Side-chain changes in a nanobody modelled against a PqqD family protein

A tryptophan in a loop near the C-terminus stood out in the target site, which also took in a methionine-bearing helix and a set of strands with hydrophobic and acidic side chains. The target was a PqqD family protein from Pseudomonadota, possibly one domain of it, and the binder was a 116-residue nanobody. All structures were predicted, and every effect described was calculated from the modelled interface, not measured.

Target sequence: MQYRPNEPDVVSEILDGEAVVIHLQSGTYYSLRDAALDVWQGLAAGWTADDIAACLADDAGVARESVAEPVADFVAQLVAEELVVPYATAGRDAARPFAPRGVFAAPQLQKFTDMQEMLLIDPIHEVTEAGWPIKNPKAE

Starting nanobody: EVQLVESGGGLVQAGGSLRLFCAASGFTISGYFMAWLRQAPGKRREWVALITERGYTSYADSVKDRFTISRDNAKNTVSLQMNSLKPEDTAIYFCARLRLLVVELWGQGTQVTVSS

This is the structural model for those sequences.
């Protein structure tokens, strides 16, 4: 079974070895790193779970059997969260969609149920105390 | 210098409309998720609307169907159309640049006051 990201309802941003995946209808978001990021990128490129698992196992120098089940379990979690949907396609990207890591750990799906949680960054931004902070830090 | 500058705030009667603008300088918005946040006296800062680099949007439940976020990558601006305004929409509104849903940069804010 081939899967793809559930666009346009599910979107993602990938930067610095992490993906944030957002379900735009529910406001639920997820953090993916390491093997989870690799599986996400592989599915987005049209790779099957089996092909991704084989690639991850070869990169880590471990038996494919030790990788296949954790990867399949993770893909089942993505399906259960409606982050990916079944997809029929004639092919996939030939180029591998993720860099070798040299190690394998079971991919994990870190879920957050309320995007408002990201707004609890710094209590000094509350208006009731001393007024609003005057300036943002400059970015270079 | 990297900046976001909000404008378009003001006093408006309940049921009215207002459009906020955010101008970015020192960087191009085209590769970023952008958002509007707001903060009212006595309340936490809250997320209002988000727009992805590809133009997909998400809204807080309290503003859904009343507010519309949009981006104009050619003009390097983000806007927020606010319709059917209520007194509880009174707040300082901030434009924000996001990375992985974390606020990296926000402007000075623009005051919106909705009278009954």
């Amino acid at each position: 079974m081939q899967y793809r990201p559930n666009e346009p309802d599910v979107v993602s941003e990938i930067l610095d070895g992490e993906a944030v995946v957002i379900h735009l209808q529910s406001g639920t978001y997820y953090s993916l790193r390491d093997a989870a990021l690799d599986v996400w990128q592989g599915l987005a490129a049209g790779w099957t779970a089996d092909d991704i698992a084989a690639c991850l196992a070869d990169d880590a120098g471990v038996a494919r059997e030790s990788v296949a089940e954790p990867v399949a379990d993770f893909v089942a979690q993505l399906v259960a969260e409606e982050l990916v949907v079944p997809y029929a396609t004639a092919g996939r990207d030939a180029a591998r969609p993720f860099a070798p890591r040299g190690v394998f750990a079971a991919p994990q799906l870190q879920k957050f149920t309320d995007m408002q949680e990201m707004l609890l960054i710094d209590p000094i931004h509350e208006v009731t105390e001393a007024g609003w902070p005057i300036k943002n830090p400059k970015a270079e | 210098e990297v900046q976001l500058v909000e404008s378009g705030g003001g006093l408006v009667q309940a049921g009215g409309s207002l459009r906020l603008f955010c101008a970015a300088s020192g960087f191009t918005i085209s590769g970023y998720f952008m958002a509007w946040l707001r903060q009212a006296p006595g309340k936490r800062r809250e997320w209002v609307a988000l727009i992805t680099e590809r133009g997909y949007t998400s809204y807080a439940d309290s503003v859904k169907d009343r507010f519309t976020i949009s981006r104009d990558n050619a003009k390097n601006t983000v806007s927020l159309q606010m319709n059917s305004l209520k007194p509880e929409d009174t707040a300082i509104y901030f434009c924000a640049r996001l990375r992985l849903l974390v606020v990296e940069l926000w402007g000075q804010g623009t005051q919106v006051t909705v009278s009954s």

Numbering ran sequentially along each chain, without an antibody scheme. All changes were in the binder, and each variant was compared with the parent sequence, the best design up to that point.

The change p.Leu98Ser replaced a CDR3 leucine that had no consistent target contact. Computed binding went down. The model could not place the variant with confidence; the leucine may have supported the shape of the loop.

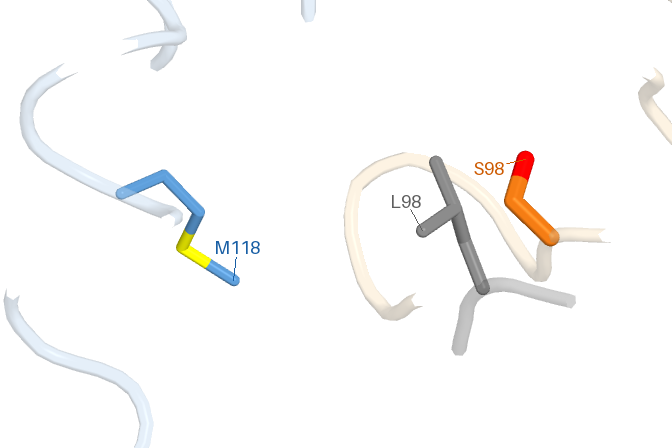
Binder change p.Leu98Ser with target Met118, showing the old side chain in gray, the new one in orange and the target residue in blue. The close-ups each come from a single predicted structure, whose polar contacts are dashed; the text counts only contacts that most of the models share.

Next door, p.Arg99Lys altered a residue lying against target Leu15. The calculation disfavored it. Lysine kept that contact and the positive charge, although the binder shifted, so the contacts did not explain the loss.

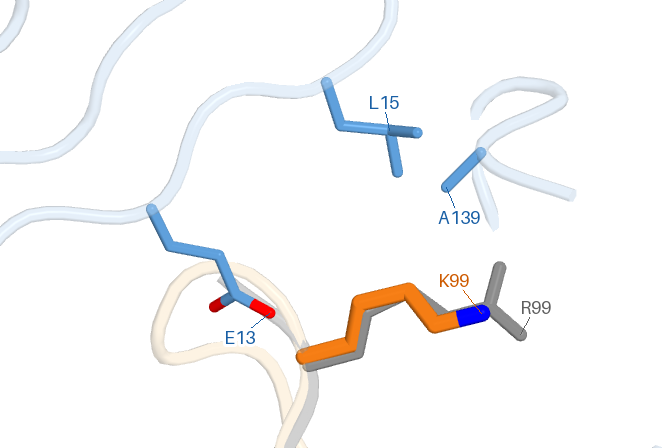
Binder change p.Arg99Lys with target Glu13, Leu15 and Ala139, the old binder superposed on the new pose.

In CDR1, p.Phe33Tyr added a hydroxyl to a ring resting on target Glu13 and Ile22. Computed binding fell sharply, and no reliable pose emerged. The polar tip was perhaps poorly accommodated against these strands.

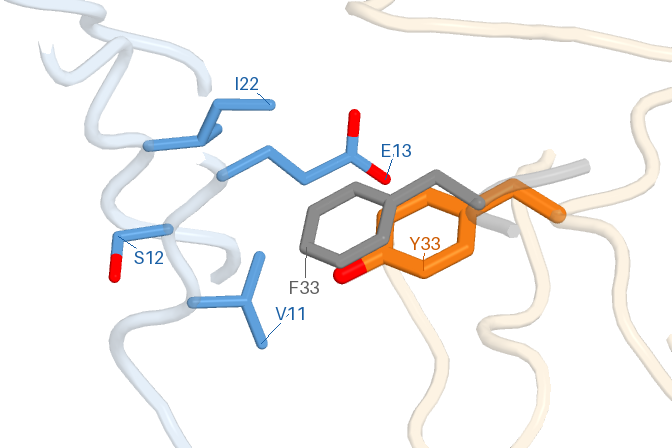
Binder change p.Phe33Tyr with target Val11, Ser12, Glu13 and Ile22.

The CDR3 variant p.Val102Lys/p.Glu104Gln replaced a valine that grazed target Met118 and a glutamate with no lasting contact. It was favored by the calculation and became the parent sequence. Lys102 settled against target Met118, while Gln104 brushed target Asp122 and Ile124. A more positive loop plausibly suited this acidic surface, though neither change was tested alone.

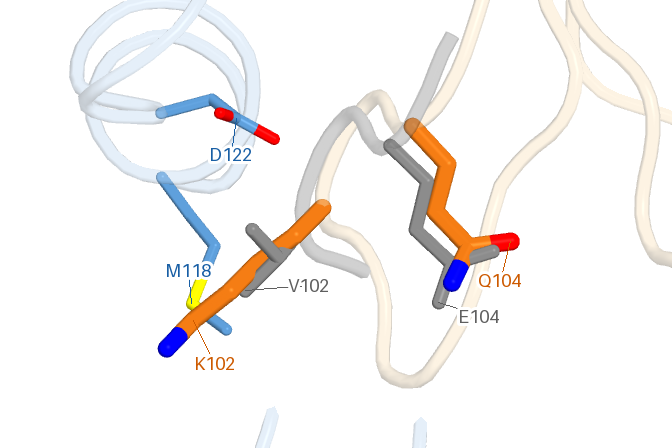
Binder changes p.Val102Lys/p.Glu104Gln with target Met118 and Asp122.

Two positions changed in p.Ser58Glu/p.Leu100Arg. Ser58, in CDR2, had touched target Leu24 and hydrogen-bonded to its backbone. Leu100, in CDR3, had lain against target Glu13, Leu15, Glu18 and Val20, with a backbone hydrogen bond to Glu13. The pair was strongly disfavored by the calculation. The pose became uncertain, possibly because charges had been placed against hydrophobic side chains, but the two effects could not be separated.

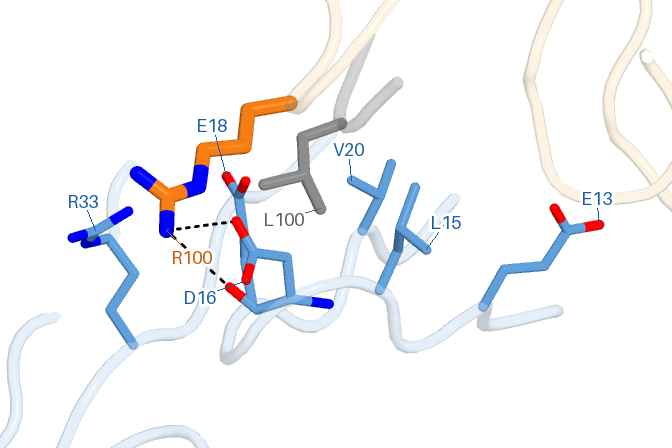
Binder change p.Leu100Arg with target Glu13, Leu15, Asp16, Glu18, Val20 and Arg33.

With p.Ser58Trp, a large ring replaced the same serine beside target Leu24. Computed binding went up, and the change was carried forward. Trp58 gave up the hydrogen bond but spanned target Leu24, Gly27 and Met115, probably burying more nonpolar surface. In the shifted pose, framework Leu37 met target Leu119 and framework Trp47 hydrogen-bonded to the backbone of target Met115, while binder Arg45 lost a backbone hydrogen bond to target Gln116.

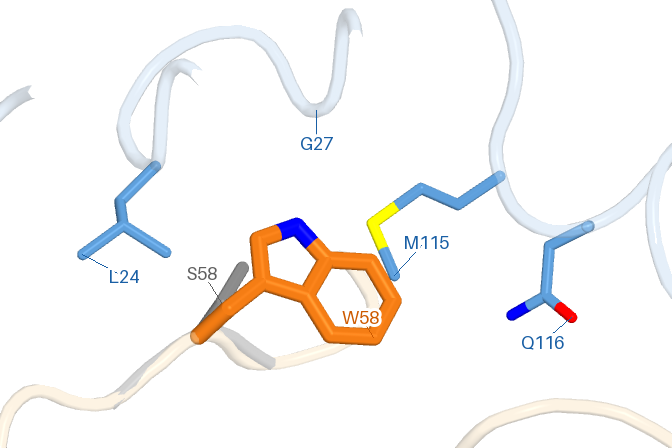
Binder change p.Ser58Trp with target Leu24, Gly27, Met115 and Gln116.

The variant p.Trp58Phe/p.Lys102Leu shrank the ring on target Leu24, Gly27 and Met115 and removed a lysine then just reaching target Met118 and Glu126. A large drop in computed binding followed. Phe58 kept the same partners and Leu102 met target Met118 and Ile134, but the binder moved. The new Leu37 and Trp47 interactions disappeared, as did a salt bridge from binder Arg99 to target Glu13. Either change could have been responsible.

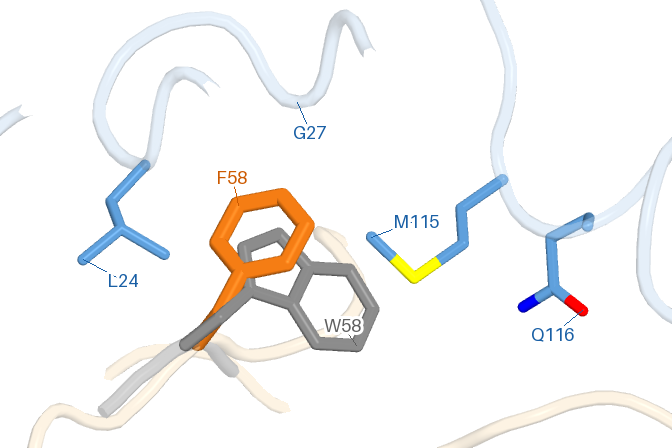
Binder change p.Trp58Phe with target Leu24, Gly27, Met115 and Gln116.

In p.Phe33Leu/p.Leu105Asn, the CDR1 ring on target Glu13 and Ile22 was replaced along with a CDR3 leucine on target Pro133. The calculation heavily disfavored the combination. Leu33 reached only Glu13, Asn105 made a glancing contact with target Asn136, and binder Val103 left target Trp132. Reduced hydrophobic packing at either position may have contributed.

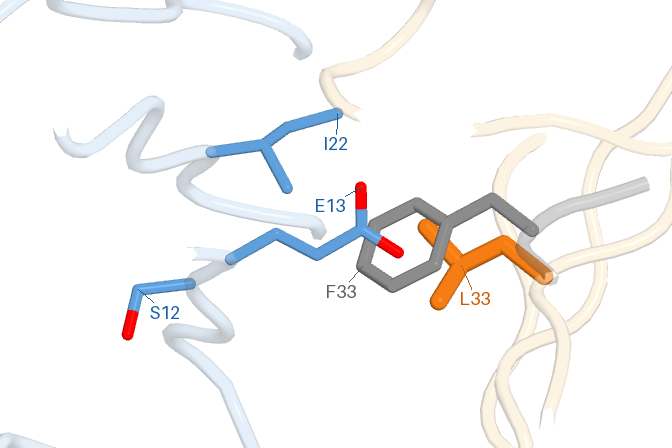
Binder change p.Phe33Leu with target Ser12, Glu13 and Ile22.

The change p.Leu101Met concerned a CDR3 leucine nestled among target Val20, Ile22, Tyr29, Met115 and Met118. Computed binding declined. Methionine retained only Val20 and Ile22, and the binder slid so that its Lys102 and Val103 met target Asp122 and Ile124 while contacts with target Trp132 and Pro133 were lost. Leucine's branched shape apparently fitted this pocket between strands and helix better.

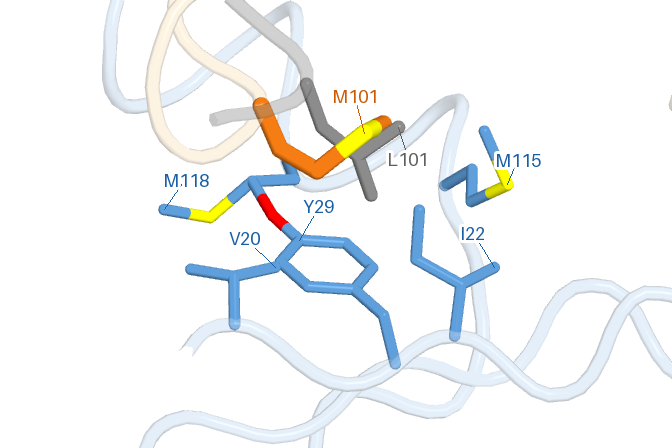
Binder change p.Leu101Met with target Val20, Ile22, Tyr29, Met115 and Met118.

The variant p.Gly31Leu/p.Leu101Tyr altered that pocket leucine and a CDR1 glycine with no stable target contact. It was markedly disfavored by the calculation and gave no dependable pose. Tyrosine may have been too bulky for the pocket, although the loss of glycine could also have mattered.

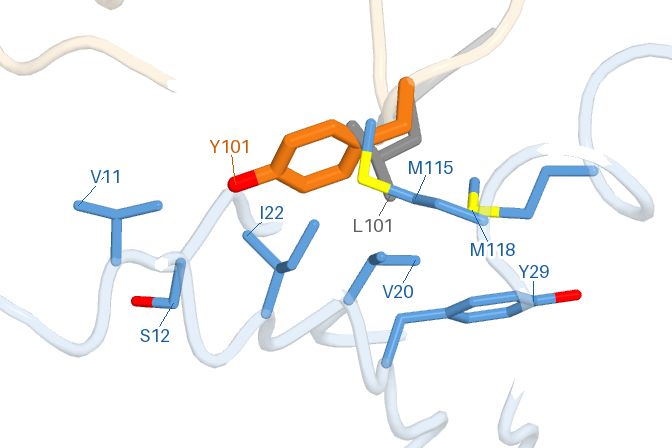
Binder change p.Leu101Tyr with target Val11, Ser12, Val20, Ile22, Tyr29, Met115 and Met118.

In p.Leu50Tyr/p.Leu101Val, the pocket leucine was shortened and a CDR2 leucine at the edge of target Met115 was enlarged. Computed binding went far down, and the complex could not be modelled confidently. Valine might have underfilled the pocket, or tyrosine crowded the helix.

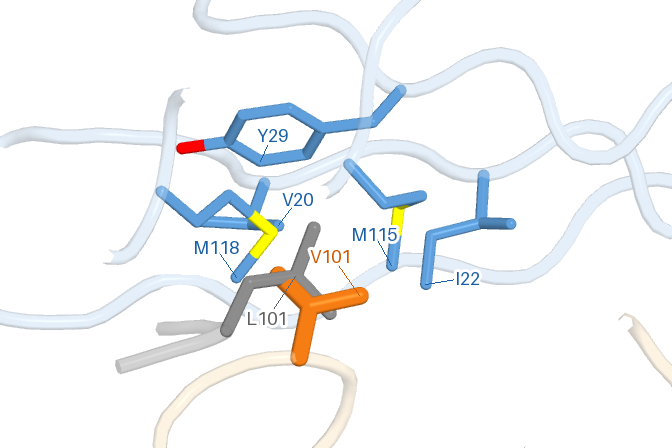
Binder change p.Leu101Val with target Val20, Ile22, Tyr29, Met115 and Met118.

The CDR2 change p.Tyr56Pro removed a ring lying on target Pro8 and Val11. Computed binding was essentially unchanged, and the parent sequence was retained. Proline only skimmed target Pro8 and Leu24, and binder Val103 and Trp106 left target Trp132 and Pro133, suggesting that these contacts and the tyrosine contributed little.

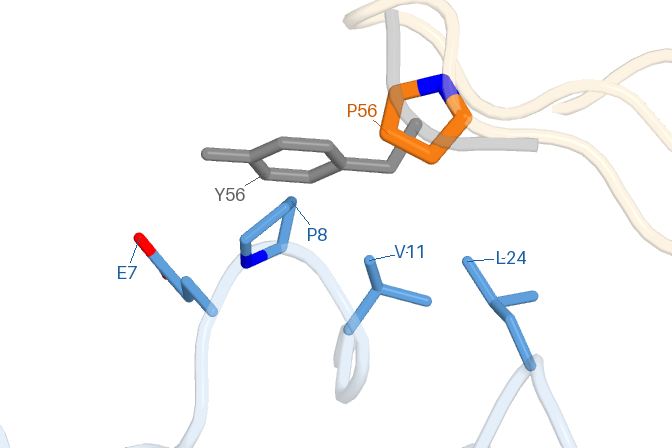
Binder change p.Tyr56Pro with target Glu7, Pro8, Val11 and Leu24.

With p.Phe33Trp, the ring on target Glu13 and Ile22 was enlarged. The calculation favored this variant, which became the parent sequence. Trp33 kept both partners and extended to target Val11 and Ser12, probably covering the strand more fully without tyrosine's hydroxyl. As the pose adjusted, framework Phe94 took over from binder Val103 on target Trp132, and binder Trp106 left target Pro133.

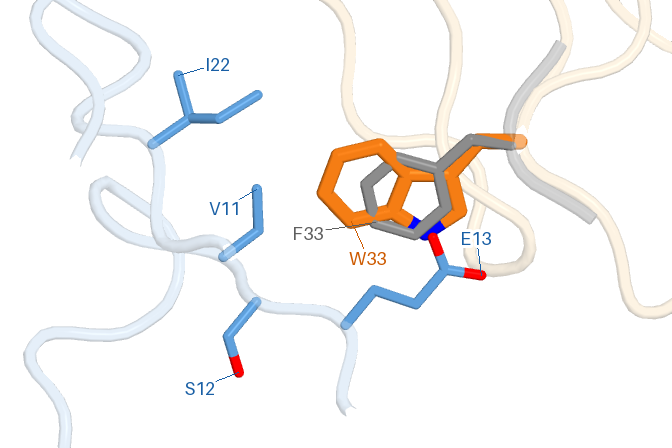
Binder change p.Phe33Trp with target Val11, Ser12, Glu13 and Ile22.

The change p.Trp58Val put a small branched residue in place of the ring spanning target Leu24, Gly27 and Met115. Computed binding decreased. Valine reached only Met115, presumably being too short to bridge the patch. The binder shifted and made other contacts with the helix, but its Leu37, Arg44 and Arg45 lost target Leu119, Leu120 and Trp132, respectively.

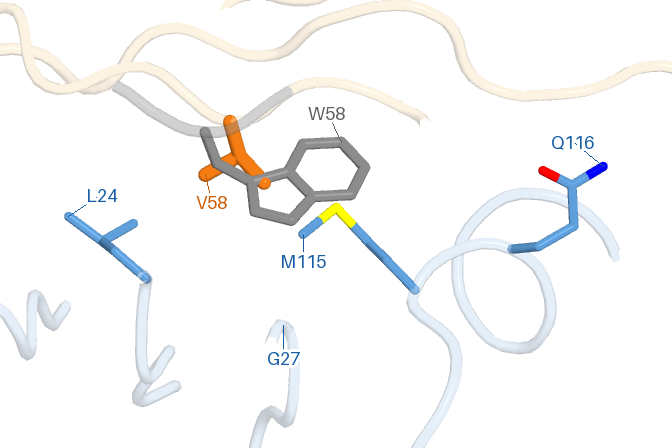
Binder change p.Trp58Val with target Leu24, Gly27, Met115 and Gln116.

In p.Leu100Tyr, a ring replaced the leucine on target Glu13, Leu15, Glu18 and Val20. Computed binding dropped steeply. Tyr100 kept the backbone hydrogen bond to Glu13 and added a hydrogen bond to the backbone of target Ile14, but lost Glu18. The pose moved and binder Leu101 parted from target Met115, suggesting that the larger residue had disturbed its neighbor's fit.

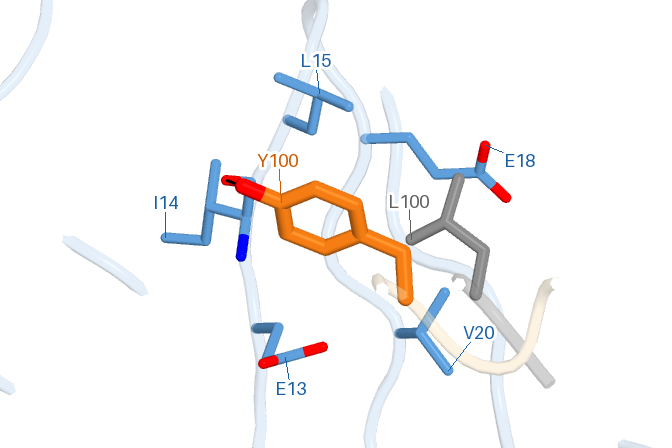
Binder change p.Leu100Tyr with target Glu13, Ile14, Leu15, Glu18 and Val20.

The best design overall carried p.Phe33Trp/p.Ser58Trp/p.Val102Lys/p.Glu104Gln. Its computed binding was far above that of the starting nanobody, and its interface was predicted with confidence.

Final nanobody: EVQLVESGGGLVQAGGSLRLFCAASGFTISGYWMAWLRQAPGKRREWVALITERGYTWYADSVKDRFTISRDNAKNTVSLQMNSLKPEDTAIYFCARLRLLKVQLWGQGTQVTVSS

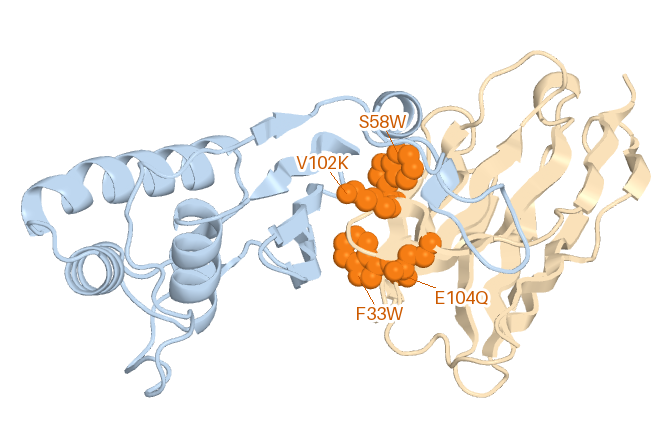
The final complex, with the target in pale blue, the binder in pale orange and side chains differing from the start as orange spheres.

Taken together, the predictions favored broad rings at binder positions 33 and 58, with Trp33 over the target's Val11–Glu13 strand and Ile22, and Trp58 across target Leu24, Gly27 and Met115. In CDR3 they favored Leu100 on the strands, Leu101 in the strand–helix pocket, Leu98 beside them, and Arg99, which ended in a salt bridge with target Glu13. Lys102 and Gln104 were favored as a pair near the acidic surface around target Asp122. Framework Leu37, Arg44 and Trp47 lay along the helix, and framework Arg45, Phe94 and Trp106 met target Trp132, though none was varied; position 56 tolerated proline. The calculation disfavored tyrosine at 33 or 100, serine at 98, lysine at 99, methionine at 101 and valine in place of Trp58. Charges at 58 and 100, and tyrosine or valine at 101, also fared poorly, but were tested only in combinations.